User: The target is an endonuclease from Bacteroidota, possibly just one domain of it, and the binder is a nanobody.

Target: MSEQQPYTVYALESESSGMLYIGFTEDVTRRLREHNAGKSKFTKGYRPWKLVYTEVVFGRKEARNREKFLKTSSGKKWLKEILKDGPIVQGIPASSADRE

Starting nanobody: QVQLVESGGGLVQAGGSLRLACIASGRTSILGVMAWFRQAPGKEREFVAAISLEGNSAYYGESVKGRFTISRDNAKNTVYLQMNRLKPEDTAVYFCAARRPFEVTVTTPSAYAFWGQGTQVTVSS

The two are predicted to dock like this:
């Protein structure tokens, strides 16, 4: 029984305003596409959005709790500190071209 | 860069217990989900367990569920694997791994960017 199903807690950054949007989902690729297609009233006025953070948690309750934390001022401050340290996915060292 | 170093492996009799540790150093602020994988001779790496960034949720492979517990102490940049009721089938090199950002898969080795050198666990009958 898979009660510990993975969820992605994510942050989007508005390219037009710099605003952060926090959510969670089982399919972040689909959800980002929905936000940028204007399917959410809150986010459509700040399009386009780019994905700037993901975090996998296990279980829906844990994902909701983490989303709630990241939406607080303390959570957003923590998130901005993590993002200030640079992009994580592009920081995987493989060659000098990737490290630029 | 992130370096991961495992410890705590060794020889133990079936039914016994062992606790592995994985200490992360370097640019640890980029770490999210961390996991243990294992590889027995002649086999592919097998997912063992993963733990969320906060350390408050975990996911286990079916063969270890109920016997192994993954935990995390972020103040020490350390992830642990408590292995109880060990079986000869648990004999393997155990690897600590840290996931790539933006990856959504958990059990696939390709989702992990950083790996330790491994620590041998041998369970004798």
């Amino acid at each position: 029984m898979s009660e510990q199903q993975p969820y992605t807690v994510y942050a989007l950054e508005s390219e037009s305003s710099g605003m952060l949007y926090i959510g969670f989902t089982e399919d972040v690729t689909r959800r980002l596409r929905e936000h940028n297609a204007g399917k959410s009233k809150f986010t459509k006025g700040y399009r386009p959005w780019k994905l700037v953070y993901t975090e996998v948690v296990f279980g829906r309750k844990e994902a909701r709790n983490r989303e709630k934390f990241l939406k607080t001022s303390s959570g957003k401050k923590w998130l901005k500190e993590i993002l200030k340290d640079g992009p994580i996915v592009q920081g995987i060292p493989a060659s000098s071209a990737d490290r630029e | 860069q992130v370096q991961l170093v495992e410890s705590g492996g060794g020889l133990v009799q079936a039914g016994g217990s062992l606790r592995l540790a994985c200490i992360a150093s370097g640019r640890t602020s980029i770490l999210g989900v961390m996991a243990w994988f294992r590889q027995a001779p002649g086999k592919e790496r097998e997912f063992v367990a993963a733990i969320s960034l906060e350390g408050n949720s975990a996911y286990y492979g079916e063969s270890v569920k109920g016997r192994f517990t993954i935990s995390r102490d972020n103040a020490k940049n350390t992830v642990y694997l408590q292995m109880n009721r060990l079986k000869p089938e648990d004999t393997a090199v155990y690897f600590c791994a840290a996931r790539r950002p933006f990856e959504v898969t958990v059990t696939t080795p390709s989702a992990y960017a950083f790996w330790g050198q491994g620590t041998q666990v041998t369970v004798s009958s």

What does the site look like?

Expert: It centers on the target's strand from L51 to F58, which mixes hydrophobic side chains with the acidic E55. Nearby are helix residues E62 and R66 and a loop carrying V89 and I92. Both chains are numbered sequentially, without an antibody scheme. All structures and outcomes here are computed, and none has been confirmed by experiment.

User: The starting nanobody is the current lead. What does N56L/R100K/P101I do to it?

Expert: This trial is predicted to be harmless but brings no gain, so it is not kept. In CDR2, position 56 only grazes target E62 either way. In CDR3, K100 loses arginine's faint touch on target I92, and position 101 trades target V89 for Y53 as the pose shifts.

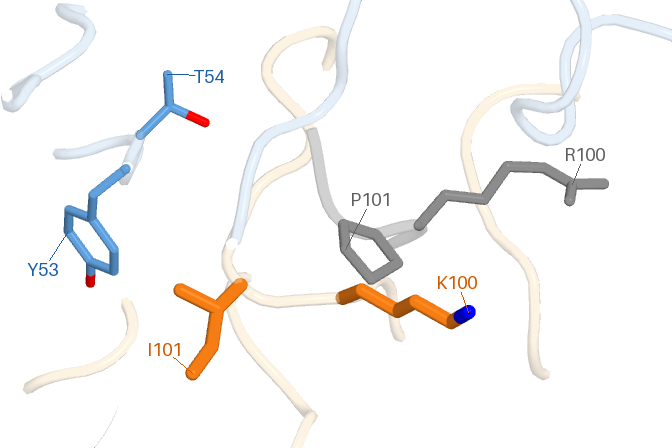
P101I and R100K near target Y53 and T54, with old side chains gray, new ones orange and target residues blue. Only one of the repeated predictions is pictured each time, with dashes for its possible hydrogen bonds; only those that persist from model to model count as bonds in the text.

User: What about Y59Q in CDR2?

Expert: It scores below the current lead. The tyrosine rests against target Q4 and F58, and with glutamine the model cannot place the binder reliably. An aromatic ring probably covers F58 better than a flexible amide does.

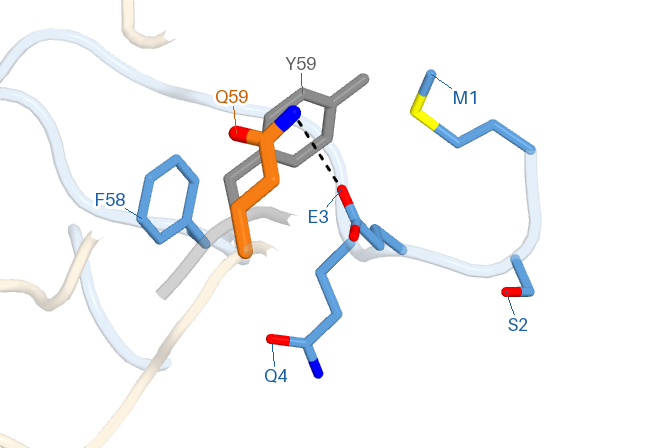
Y59Q with target E3, Q4 and F58.

User: And L53D, in the same loop?

Expert: That substitution is computed to be unfavorable. The leucine lies against target E55, while the aspartate variant has no dependable pose. Putting a negative charge beside that glutamate plausibly replaces packing with repulsion.

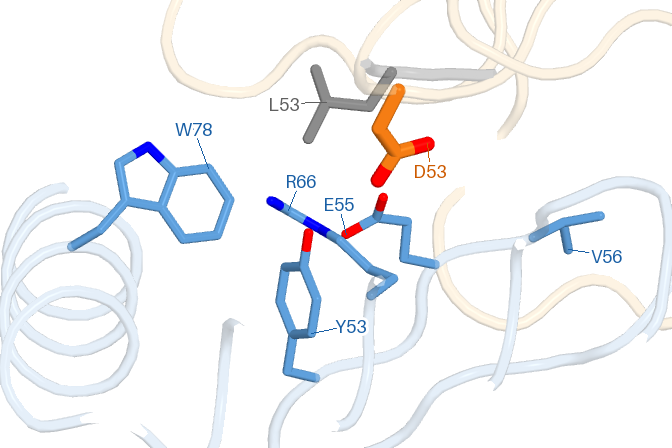
L53D with target E55, R66 and W78.

User: How does S57L fare, also in CDR2?

Expert: It is predicted to be harmful. The serine hydrogen-bonds to the backbone of target F58 and nestles against F58 and E62. Leucine has no hydroxyl and needs more room, which may be why its pose is uncertain.

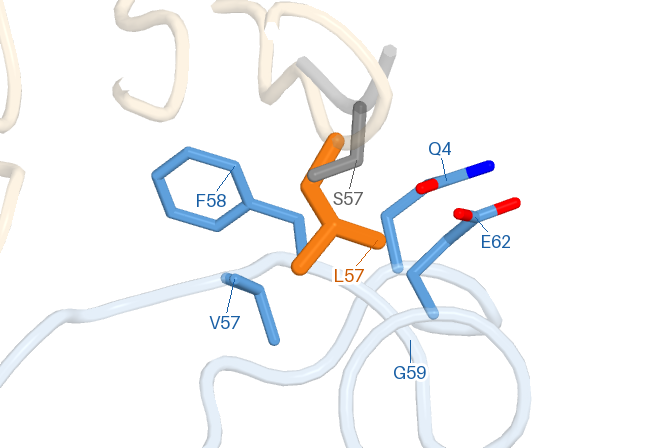
S57L with target V57, F58 and E62.

User: What happens with R27P/S52Y/S57G?

Expert: The variant scores far below the current lead, with no trustworthy pose. In CDR1, R27 only brushes target D85 and P87. In CDR2, S52 sits against target V57 and F58, where tyrosine might crowd, and glycine removes the hydroxyl of S57. Their separate effects are unknown.

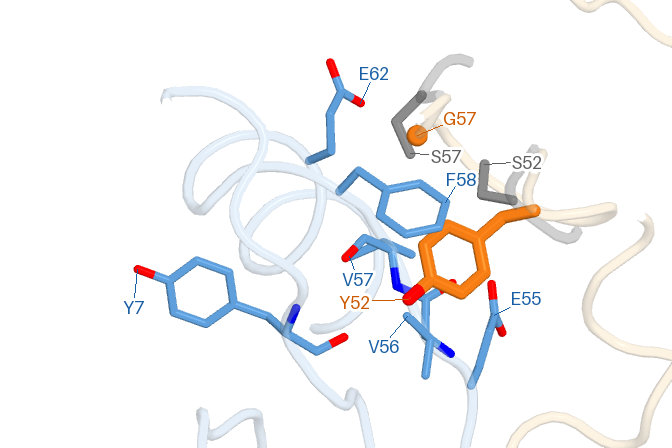
S52Y and S57G with target V56, V57, F58 and E62.

User: How about R99W in CDR3?

Expert: It is predicted to be helpful and becomes the current lead. The arginine hardly reaches target V56, whereas tryptophan packs against target Q90, although binder V106 leaves target P6. The gain could come from the new packing or from removing a charge near a hydrophobic surface.

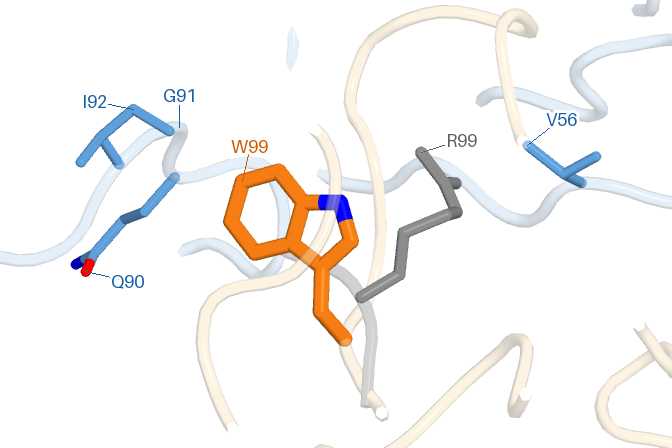
R99W with target V56, Q90 and I92.

User: With W99 in place, what does A50S do in CDR2?

Expert: It is computed to be strongly unfavorable. The alanine's methyl group touches target F58, and the serine variant cannot be placed with confidence. A hydroxyl buried against that ring might give up water without finding another partner.

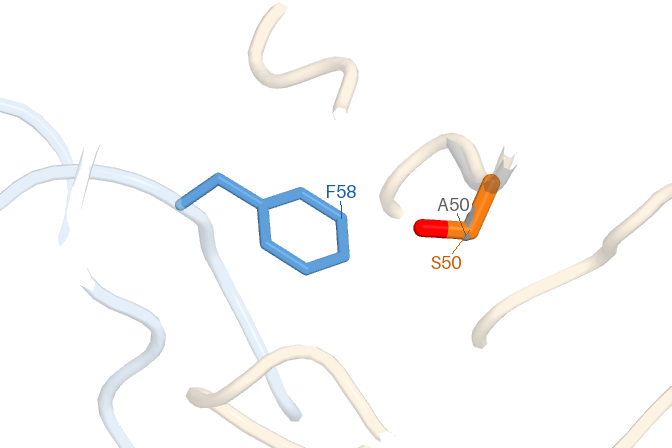
A50S with target F58.

User: And G32N in CDR1?

Expert: This one scores above the current lead and replaces it. Glycine makes no lasting contact, but asparagine hydrogen-bonds to the backbone of target T54 and lies against E55. A neutral amide seems well suited to this strand's backbone. The pose also shifts: binder L53 moves from target E55 to W78, while binder R100 and V106 gain target I92 and V56, respectively.

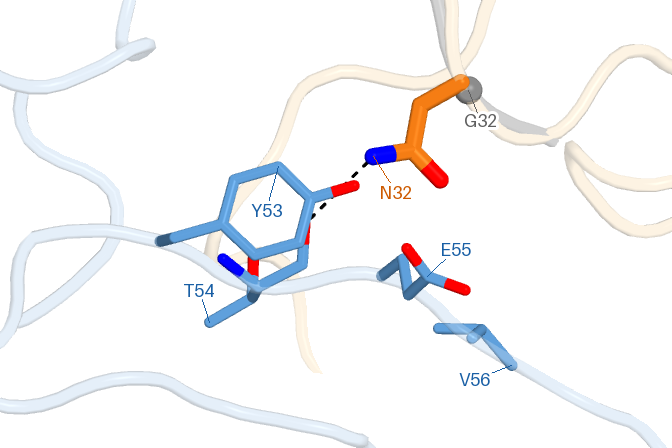
G32N with target T54, E55 and V56.

User: What does N32E do at that position?

Expert: It is predicted to be very harmful, leaving the pose unresolved. Glutamate cannot donate asparagine's hydrogen bond to the target T54 backbone, and it would bring a like charge toward E55. Either could account for the drop.

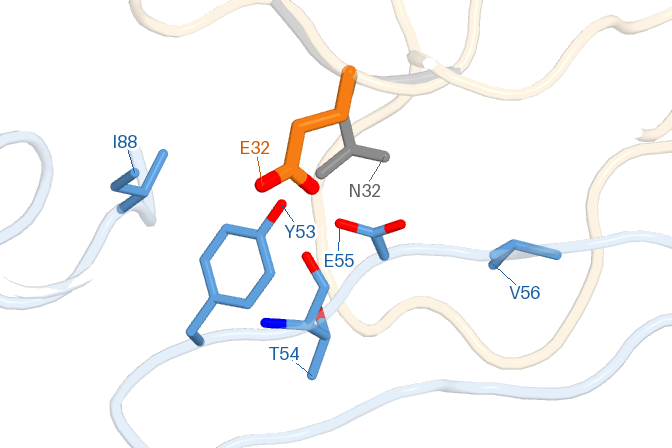
N32E with target T54, E55 and V56.

User: How does F102V in CDR3 compare?

Expert: It scores below the current lead. The phenylalanine spreads over target L51, V52, Y53, T54, V89 and A94, and its backbone hydrogen-bonds to T54. Valine merely skims T54 and V89. The pose shifts, with binder P101 taking over the backbone bond and R100 losing target I92. Valine is probably too short for this patch.

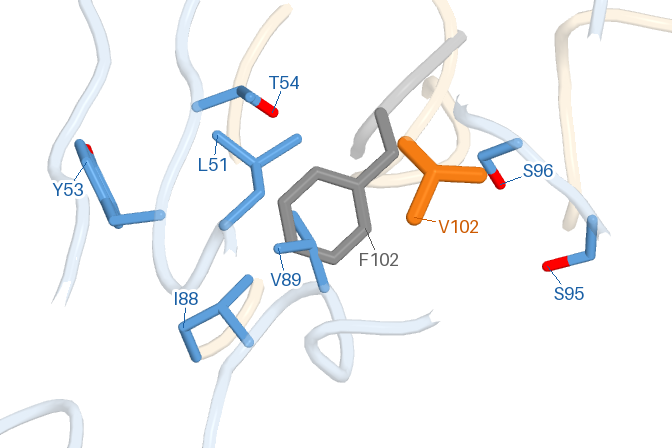
F102V with target L51, Y53, T54 and V89.

User: What about R27S/S29Y/W99V?

Expert: The combination is computed to be favorable and becomes the current lead. In CDR1, position 27 loses a faint contact with target Q90, while position 29 goes from no stable contact to packing against target I82 and V89. In CDR3, W99, by now resting on target V56, gives way to a valine that just grazes Q90.

As the pose shifts, binder V104 settles on target T8 and V56, binder L53 returns to target E55, and binder F102 stops packing against target T54 and V89. No single substitution can be credited, but tryptophan at 99 is evidently dispensable here.

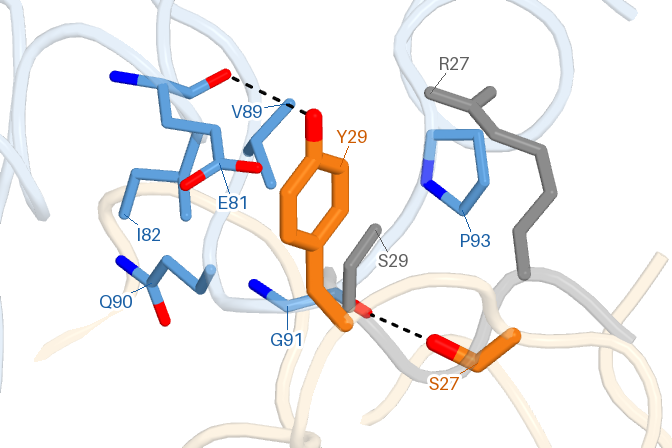
S29Y and R27S with target I82, V89 and Q90.

User: What does V104G do in CDR3?

Expert: It scores far below the current lead. Valine covers target T8 and V56, whereas glycine scarcely meets P6 and T8. In the shifted pose, binder F102 loses target V52 and Y53, and binder V106 loses target V56. The valine may therefore brace the loop as well as supply contact.

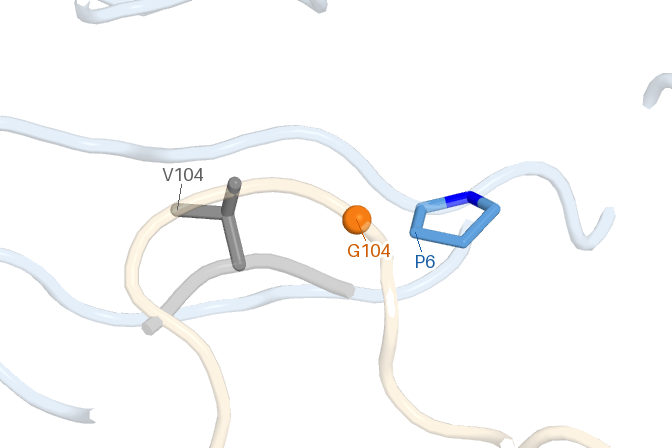
V104G with target P6.

User: And Y59Q/F102W/F114R?

Expert: Together they are predicted to be very harmful. Q59 in CDR2 still touches target F58. In CDR3, W102 keeps target L51 and reaches target V89 and R99, but loses V52, Y53, P87 and the backbone bond to T54. R114 largely gives up phenylalanine's packing against target I92, and binder V104 leaves target V56. Y59Q alone was unfavorable earlier, but its share here is unclear.

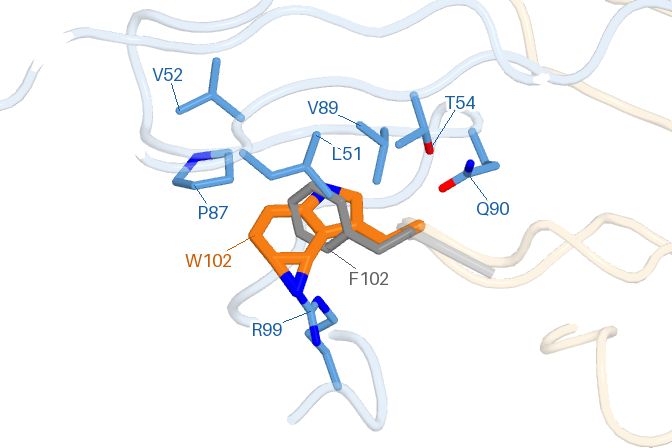
F102W with target L51, V52, T54 and V89.

User: How does L31Y/N32S/P101H turn out?

Expert: This trial is computed to be strongly unfavorable. In CDR1, position 31 stays marginal near target G91, while S32 lacks asparagine's bond to the target T54 backbone. In CDR3, proline's packing against target Q90 and A97 dwindles to a light touch on Q90. The pose shifts, and binder F102 exchanges target V52 and Y53 for T54 and Q90. The lost hydrogen bond is a plausible contributor, though it is not isolated.

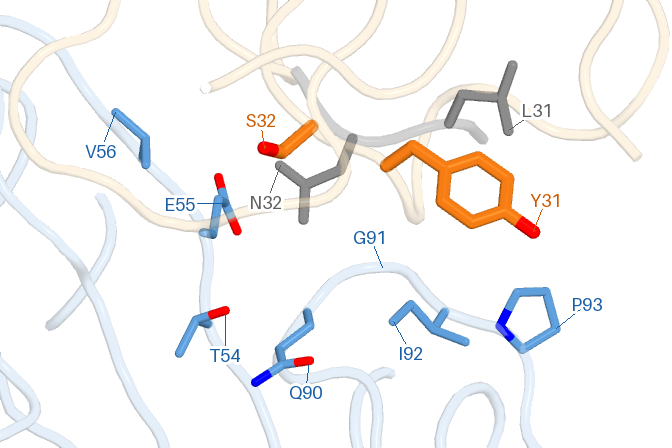
N32S and L31Y with target T54, E55 and G91.

User: What about Y29Q/I51Y/S52F?

Expert: It scores far below the current lead, and no reliable pose emerges. Y29 in CDR1 packs against target I82 and V89, while I51 and S52 in CDR2 lie loosely by target F58. Two added rings might crowd CDR2, but neither is tested alone.

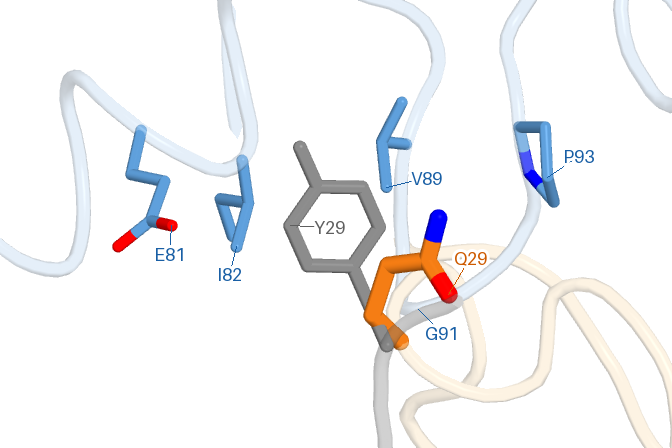
Y29Q with target I82 and V89.

User: And E54W in CDR2?

Expert: That substitution is predicted to be very harmful. The glutamate forms a salt bridge with target R66, despite lying near target E55. Tryptophan instead contacts target W78, I92 and R99, and other contacts appear, including a hydrogen bond from binder N56 to target E62. The charge pair seems to be worth more than these additions.

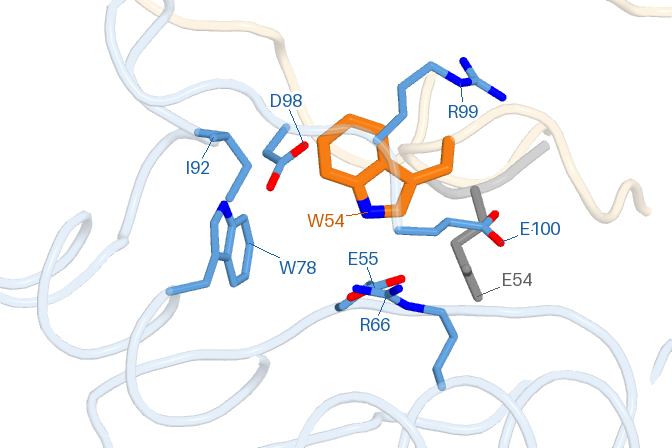
E54W with target R66, W78 and I92.

User: What does F102M do in CDR3?

Expert: It is predicted to be harmless, scoring about level, so the current lead keeps F102. Methionine retains target L51, V52 and Y53, though not P87 or the backbone bond to T54. Binder N32 gains a hydrogen bond to target Q90, and binder V104 moves from target V56 to T54. Given the valine result, hydrophobic reach appears to matter more than aromaticity.

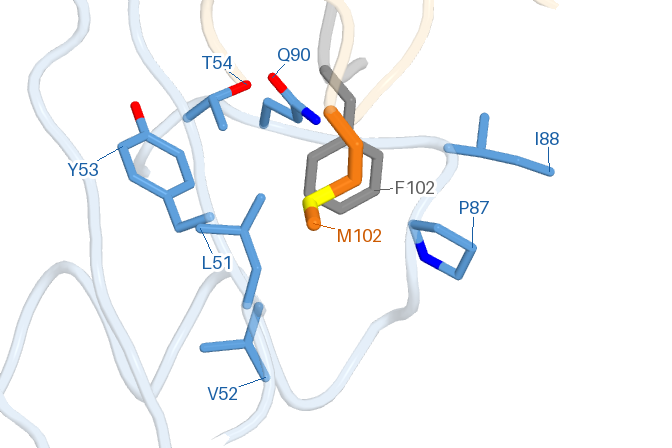
F102M with target L51, V52 and Y53.

User: And its neighbor, with P101Y?

Expert: This is computed to be unfavorable. Proline lies against target Q90 and A97, and tyrosine against P87 and V89 instead. The contacts alone do not explain the drop. Bulk may be a problem, since isoleucine was tolerated here in an earlier combination.

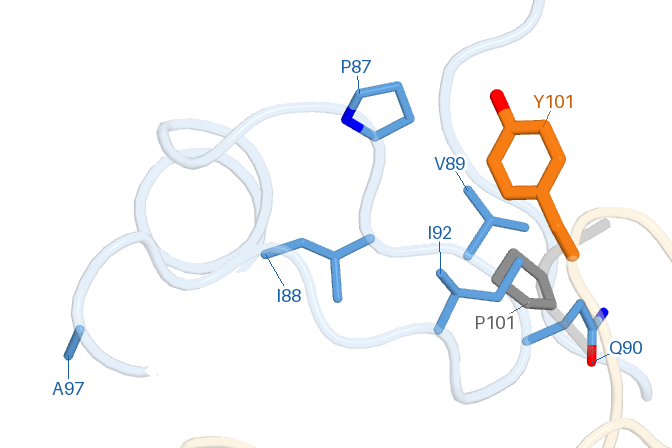
P101Y with target P87, V89, Q90 and A97.

User: How does Y29N/V33L/F114W compare?

Expert: It scores about the same as the current lead and is not kept. In CDR1, N29 gives up tyrosine's packing and only brushes target I82 and D85, while L33 adds target F58 to valine's contact with V56. In CDR3, W114 loses target I92. The pose shifts, and binder V106 leaves target V56. Either gains offset losses, or the contacts at 29 and 114 matter little.

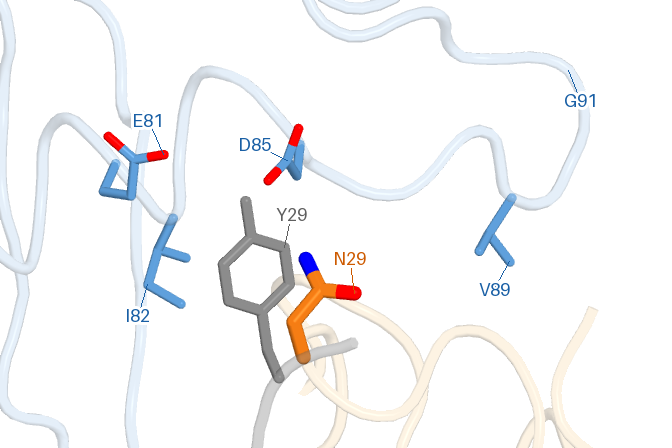
Y29N with target I82, D85 and V89.

User: Which design comes out best overall?

Expert: The one carrying R27S/S29Y/G32N/R99V scores far above the starting nanobody and has a confidently predicted interface.

Final nanobody: QVQLVESGGGLVQAGGSLRLACIASGSTYILNVMAWFRQAPGKEREFVAAISLEGNSAYYGESVKGRFTISRDNAKNTVYLQMNRLKPEDTAVYFCAAVRPFEVTVTTPSAYAFWGQGTQVTVSS

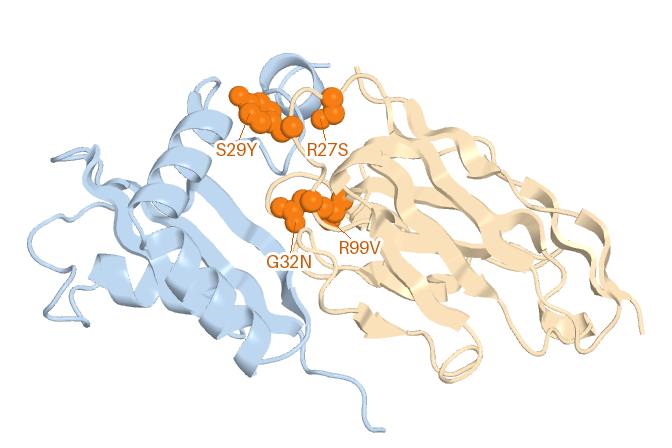
The final complex, with the target pale blue, the binder pale orange and side chains that differ from the start as orange spheres.

User: So what does this target want from a binder?

Expert: The predictions favor hydrophobic cover along its central strand, with a few precisely placed polar groups. In CDR3, that means a long nonpolar side chain, phenylalanine or methionine, at 102 over target L51, V52 and Y53. It also means valine at 104 against target T8 and V56, and proline over tyrosine at 101. Around target F58, the preferred binder residues are a small, nonpolar A50 and an aromatic Y59.

The favored polar contacts are binder N32 to the target T54 backbone, binder S57 to the target F58 backbone, and binder E54 to target R66. Binder positions 27, 29, 99 and 114 look more flexible, though the evidence comes mostly from combined substitutions.

The predictions argue against acidic residues at binder 32 or 53 beside target E55, a hydroxyl at 50, and shortened side chains at 102 or 104. They also disfavor trading the hydrogen bond at 57 or the salt bridge at 54 for hydrophobic bulk.